# Tuning a minibinder against a TatD DNase family protein

A tyrosine near the end of the target chain stands out in this site, meeting both of the binder's first two strands. The target is a TatD DNase family protein from Rotaria magnacalcarata, and the design is a 68-residue minibinder. Every structure and outcome here is computed, so treat each as plausible but unmeasured.

Target sequence: MELHLRTALSNKHIIGLGEIGIDLRSPGHPSLRLQQEVFLNQLQLAKELNLPVMIISRNSFTETIDALLQVLNFEYYIIWRNFEYGTVELDLLNSKFSNIYFGCSPYHITNRELQQVIQQVDIKRIIPESAAPHLQIPEGPNIWESHPLFVGRVYQLIAELFDIPLREASNQLLKNFETLYNLS

Starting binder: NVRLSFLGNNIRIDDDDFTFIGTAVPDEENNEIYAEGVLFIDDKLYAAIAKIFREDGEYIVDLKAKEL

In silico complex, binder last:
């Protein structure tokens, strides 16, 4: 069944800072030193504003966690977008931060090793994500045939990995988002 | 009326009747925001696309959804 809803927006709120972090995988990014300096400044700003932070980290786990530990306390709310590291890194993060959430993205759909890592995360701390920044804007009369809706498949993957009904998984994932959106 | 909340590029669009959670990307050429996500309505779950744009002095949210 397909739906179309159109409505006016009454208000808007900014409730978190991100994406911030260190990316050593993609060409064209600034030097590590510059990324570290910018990242530390952004973390300090988030702390001053008491906003949760959304982290992107690629080929830079040690540098990323070092910056987080320099600025943020144990209880700080952190969303680690598209978590691509292993169980050693996961266990370390969980030992240092009590309110950290881990992103599950379309990259997990075809990666069994990442799926095994995300299965070790408490489902109450999982955040499903789309493939941004690679998200393509769909156009044309039949958008469902030309646009793969990857975030829906991520919800289905999480349900499968935790061996629960899609509705149960989706309700828990909604609660995870609501916790983060209601911090302010 | 509909509330929009930002957590980085993650957005929530909600009122008493529905909740959309998604990831937003700006369409600077058309001065609009596009998002892909999931829509929760009446105990049903939908894959959904949102477009946010300005029309006649208001911000409009246009949602298209397909049941999962």
């Amino acid at each position: 069944m397909e739906l179309h809803l159109r409505t006016a927006l009454s208000n808007k709120h900014i409730i978190g800072l991100g994406e911030i972090g260190i990316d050593l995988r993609s060409p064209g990014h600034p030097s590590l030193r510059l990324q570290q300096e910018v990242f530390l400044n952004q973390l300090q700003l988030a702390k001053e504003l008491n906003l949760p932070v959304m982290i992107i980290s690629r080929n830079s786990f040690t540098e990323t966690i070092d910056a987080l530990l320099q600025v943020l306390n144990f209880e700080y709310y952190i969303i680690w977008r598209n978590f691509e590291y292993g169980t050693v890194e996961l266990d370390l993060l969980n030992s240092k931060f009590s309110n950290i959430y881990f992103g599950c993205s379309p990259y997990h759909i075809t990666n069994r090793e990442l799926q095994q890592v995300i299965q070790q995360v408490d489902i109450k701390r999982i955040i499903p994500e789309s493939a941004a920044p690679h998200l393509q804007i769909p156009e044309g009369p039949n958008i469902w045939e030309s646009h793969p809706l990857f975030v829906g498949r991520v919800y289905q993957l999480i349900a499968e990995l935790f061996d629960i009904p899609l509705r149960e998984a989706s309700n828990q994932l909604l609660k995870n988002f609501e916790t983060l959106y209601n911090l302010s | 009326n509909v509330r929009l909340s930002f957590l980085g590029n993650n957005i929530r669009i909600d009122d008493d009747d529905f909740t959309f959670i998604g990831t937003a990307v700006p369409d600077e050429e058309n001065n609009e925001i596009y998002a892909e996500g999931v829509l929760f309505i009446d105990d049903k779950l939908y894959a959904a696309i949102a477009k946010i744009f300005r029309e006649d002095g208001e911000y409009i949210v246009d949602l298209k959804a397909k049941e999962l």

Each round mutates the best design so far and is judged against it. Only improvements carry forward.

## Round 1: V2A and K66R

True or false: V2A with K66R costs the binder some binding.

Prediction: False; binding is retained.

Binder position 2 gives up packing against target T7 and L9, but keeps its backbone hydrogen bonds to S10 and adds one to A8. Arginine at 66 meets target E2 and W144, as lysine does. Neither mutation is kept.

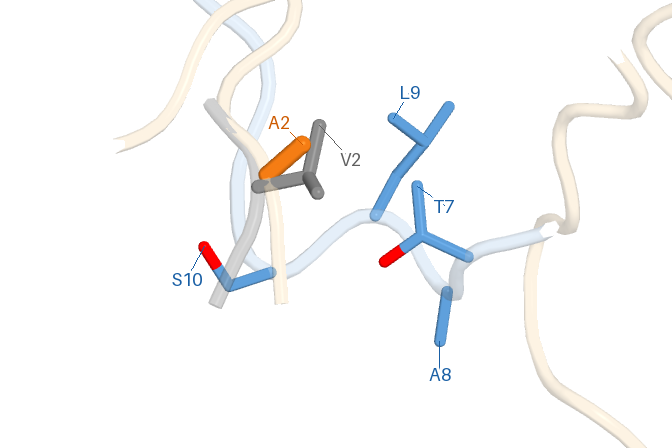
V2A, with the old side chain gray, the new one orange, and target T7, A8, L9 and S10 blue. Throughout, dashed lines are the polar contacts of just the one model drawn; the description keeps to bonds found in a majority of the models.

## Round 2: I41Y

What happens to affinity when I41Y is introduced?

Prediction: Affinity holds steady.

On binder strand 4, isoleucine only grazes target L3 and L5. The larger tyrosine rests against L3, to no evident benefit, so I41 stays.

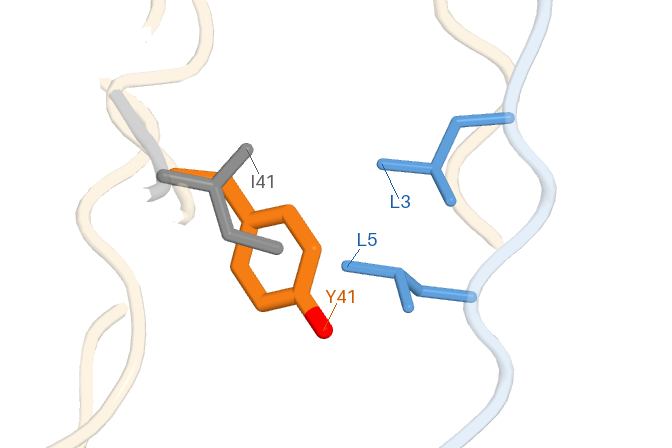
I41Y beside target L3 and L5.

## Round 3: Y46V

True or false: Y46V changes binding very little.

Prediction: False; binding deteriorates.

Binder Y46, on strand 5, lies against target L3, whereas valine makes no lasting target contact. It is probably too short to cover that leucine. Y46 stays.

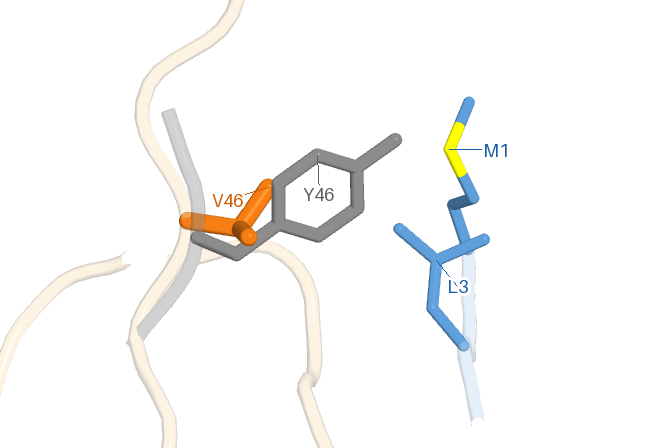
Y46V with target M1 and L3.

## Round 4: F40I and K66F

Do F40I and K66F make this a better binder?

Prediction: No, a far worse one.

Beforehand, binder F40 touches target helix residues S170 and L174, and binder K66 touches target E2 and W144. The mutant cannot be placed reliably on the target, so contacts cannot show which change is responsible. Both are dropped.

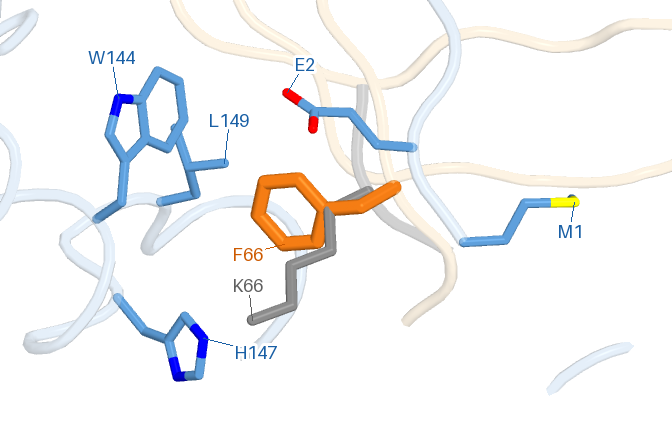
K66F near target E2, W144, H147 and L149.

## Round 5: E36K and K66L

Is E36K with K66L bad news for binding?

Prediction: Yes, binding suffers badly.

Binder E36, on strand 4, hydrogen-bonds to the backbone of target F150 and V151. Lysine's side chain cannot accept such bonds, a plausible cause, but position 66 also changes and the mutant's placement is uncertain. Neither is kept.

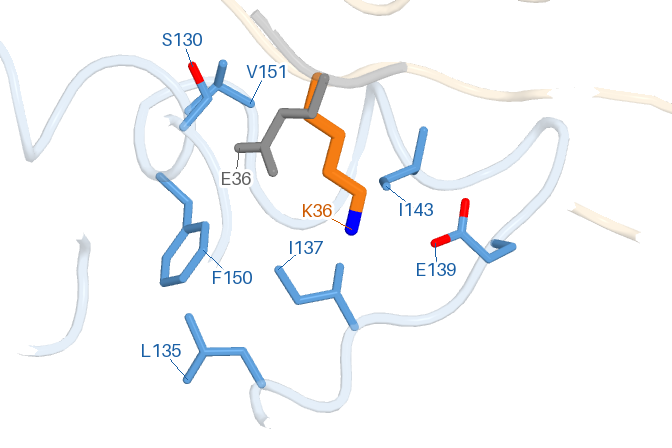
E36K among target S130, L135, F150 and V151.

## Round 6: N1H

True or false: N1H costs the binder some binding.

Prediction: False; binding is about the same.

At the binder's first position, histidine keeps asparagine's contact with target S10, touches A8 and adds a hydrogen bond to T7. These extra contacts bring no clear gain, and N1 stays.

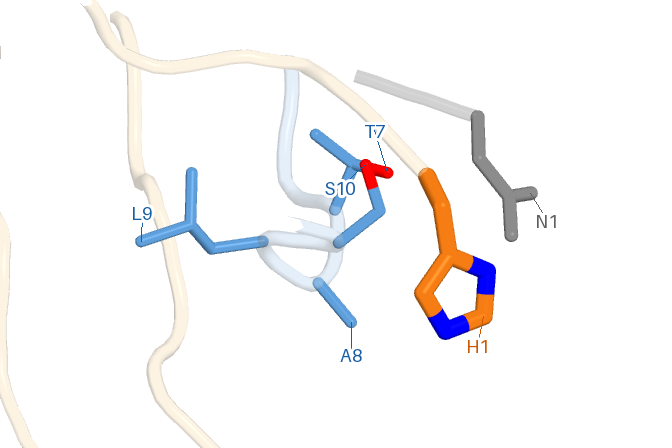
N1H alongside target T7, A8, L9 and S10.

## Round 7: I21V and K66L

What happens to affinity when I21V and K66L are introduced?

Prediction: Affinity falls.

Shortening binder I21, on strand 3, preserves contact with target F177 but loses L174. Leucine at 66 still touches target E2 and W144, though without a positive charge. Either change could matter, and both are dropped. This milder loss with K66L suggests that E36K contributes in round 5.

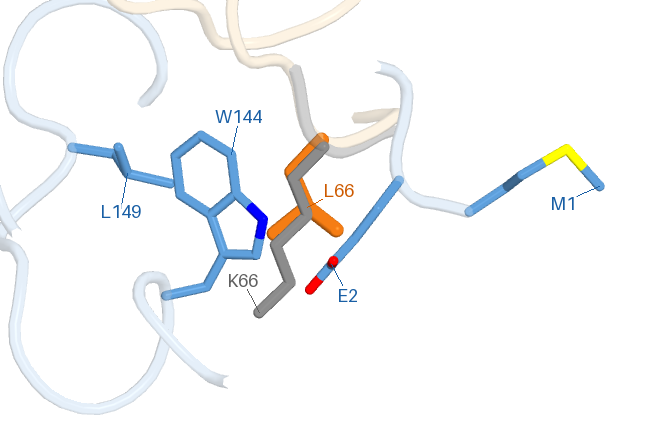
K66L near target M1, E2, W144 and L149.

## Round 8: Y59P

True or false: Y59P changes binding very little.

Prediction: True.

On binder strand 6, proline preserves both the packing and the backbone hydrogen bond with target L9, so the aromatic ring seems dispensable. The mutation is not adopted.

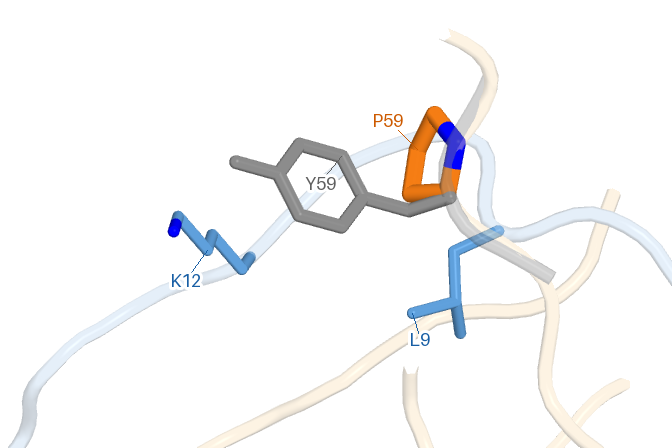
Y59P beside target L9 and K12.

## Round 9: N9D and T23Q

Do N9D and T23Q make this a better binder?

Prediction: Yes, they do.

Binder loop residue N9 only brushes target R81, while aspartate forms a salt bridge with it. On strand 3, glutamine keeps threonine's hydrogen bond to target S130, adds one to its backbone, and trades packing against A132 for E129 and S130. Either polar gain could explain the result. Both mutations carry forward.

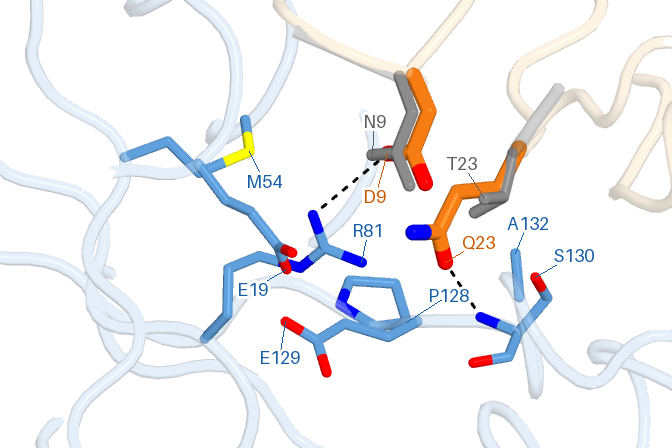
N9D and T23Q with target R81, E129, S130 and A132.

## Round 10: G8R and A65R

Is G8R with A65R bad news for binding?

Prediction: Yes, binding drops sharply.

Binder loop residue G8 sits close to target G16, L17, G18 and M54, where arginine may not fit. Binder A65 pairs with the backbone of target L3. No dependable bound arrangement emerges for the mutant, so crowding remains a guess. Both are discarded.

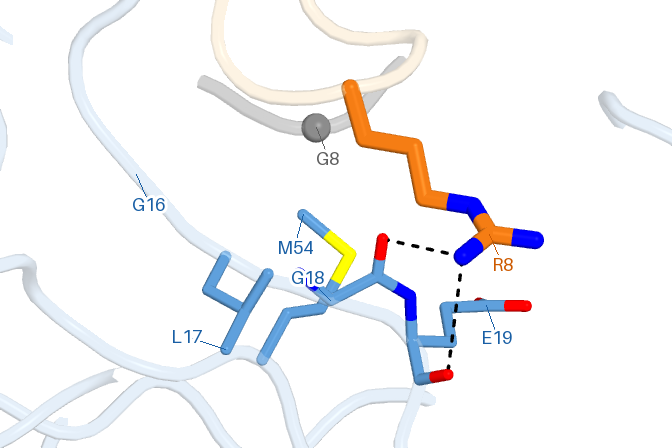
G8R near target G16, L17, G18 and M54.

## Round 11: F6M and L68K

True or false: F6M with L68K costs the binder some binding.

Prediction: True, much binding is lost.

On binder strand 1, methionine keeps the backbone bonds to target H13 and I15 but loses phenylalanine's packing against I14. At the binder's end, lysine loses leucine's contact with target G152. Reduced nonpolar packing at either position may be responsible. Neither is kept.

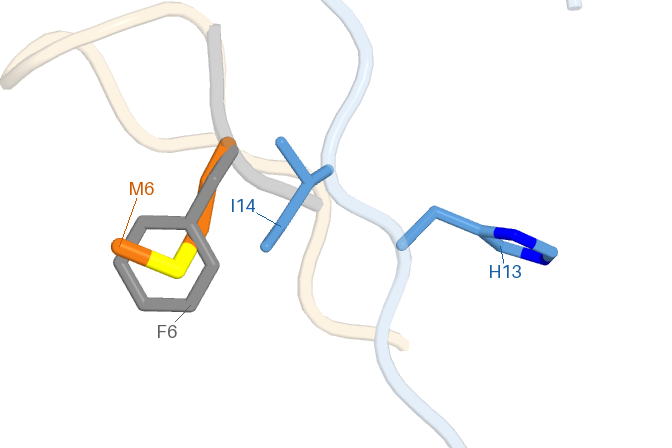
F6M beside target H13 and I14.

## Round 12: V2Y and A65R

What happens to affinity when V2Y and A65R are introduced?

Prediction: Affinity falls.

Tyrosine at binder position 2 adds contact with target A8. Arginine at 65, on strand 6, touches target L3 but loses the backbone bond to it, and binder Y46 loses L3 too. Disruption there would echo round 3, although A65R is never tested alone. Both are dropped.

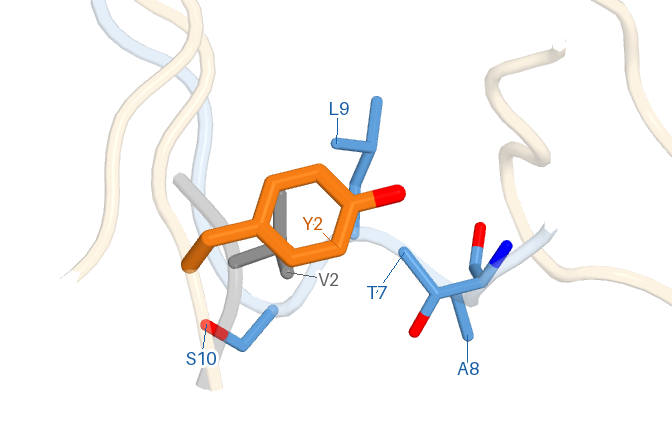
V2Y alongside target T7, A8, L9 and S10.

## Round 13: L4V

True or false: L4V changes binding very little.

Prediction: True.

On binder strand 1, valine still touches target L9 and keeps the backbone bonds to N11 and H13. The smaller side chain apparently suffices but offers no advantage, so L4 stays.

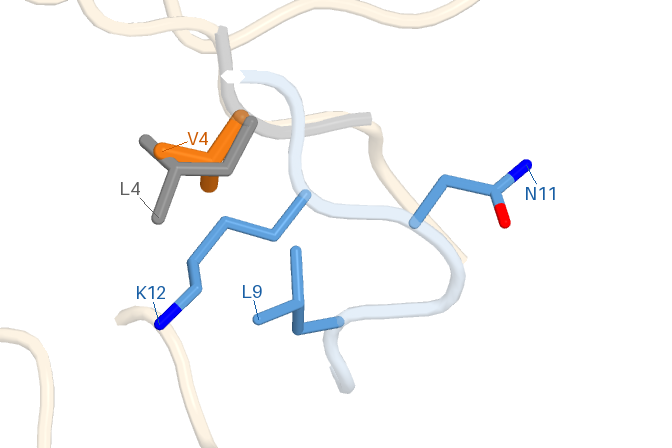
L4V with target L9, N11 and K12.

## Round 14: Q23N and Y59E

Do Q23N and Y59E make this a better binder?

Prediction: Yes, a far better one.

Asparagine at binder position 23 keeps glutamine's hydrogen bonds to target S130, though here it loses contact with E129. Glutamate at 59 retains the contacts with target L9 and adds a salt bridge to K12. That charge pair is an attractive explanation, but neither mutation is tested alone. Both carry forward.

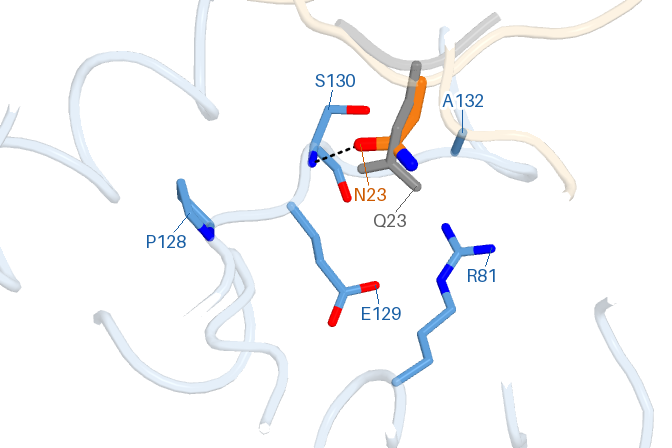
Q23N near target E129, S130 and A132.

## Round 15: A47D

Is A47D bad news for binding?

Prediction: No, good news: binding rises.

On binder strand 5, alanine touches target L149. Aspartate instead lies against target W144 and F150 and hydrogen-bonds to the backbone of V151 and G152. These begin a helical stretch, where free backbone NH groups probably suit a carboxylate. Nearby, binder E36 trades its bond to target F150 for one to H147. A47D is kept.

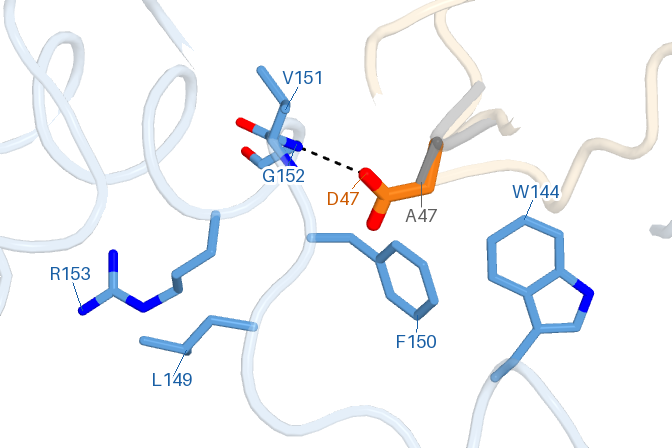
A47D among target W144, L149, F150, V151 and G152.

## The resulting design

The best design overall carries N9D, T23N, A47D and Y59E, and is predicted to bind far better than the start, with a confidently modelled interface.

Final binder: NVRLSFLGDNIRIDDDDFTFIGNAVPDEENNEIYAEGVLFIDDKLYDAIAKIFREDGEEIVDLKAKEL

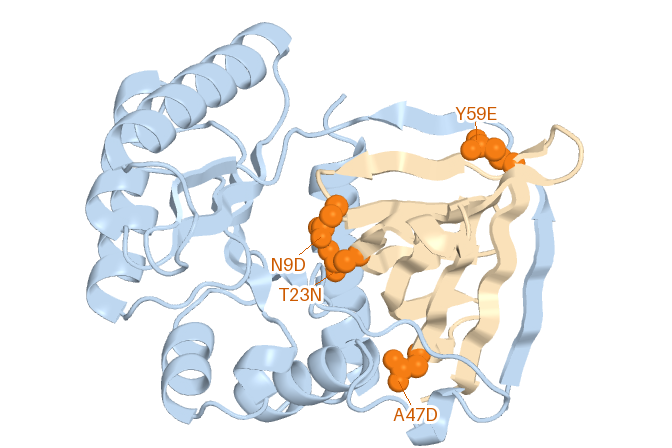
The whole final complex, with the target pale blue, the binder pale orange, and side chains that differ from the start as orange spheres.

## What this target wants

The predictions favor a binder that pairs backbone to backbone with the target's opening segment, through binder positions 2, 4 and 6 and alternate positions from 59 to 67. Around that framework, they favor large nonpolar or aromatic side chains, most clearly binder Y46 against target L3. Paired mutations suggest keeping binder F6, I21, F40 and L68 too.

The predicted gains come with well-placed polar groups. Aspartate at binder position 47, facing the backbone of target V151 and G152, helps on its own. Aspartate at 9 facing target R81, asparagine at 23 facing target S130, and glutamate at 59 facing target K12 are supported only in combination.

The predictions argue against trimming binder Y46 to valine and, less certainly, against positive side chains at binder positions 8, 36, 65 and 68 or nonpolar replacements for K66. Extra contact alone, as with N1H or I41Y, brings no expected gain.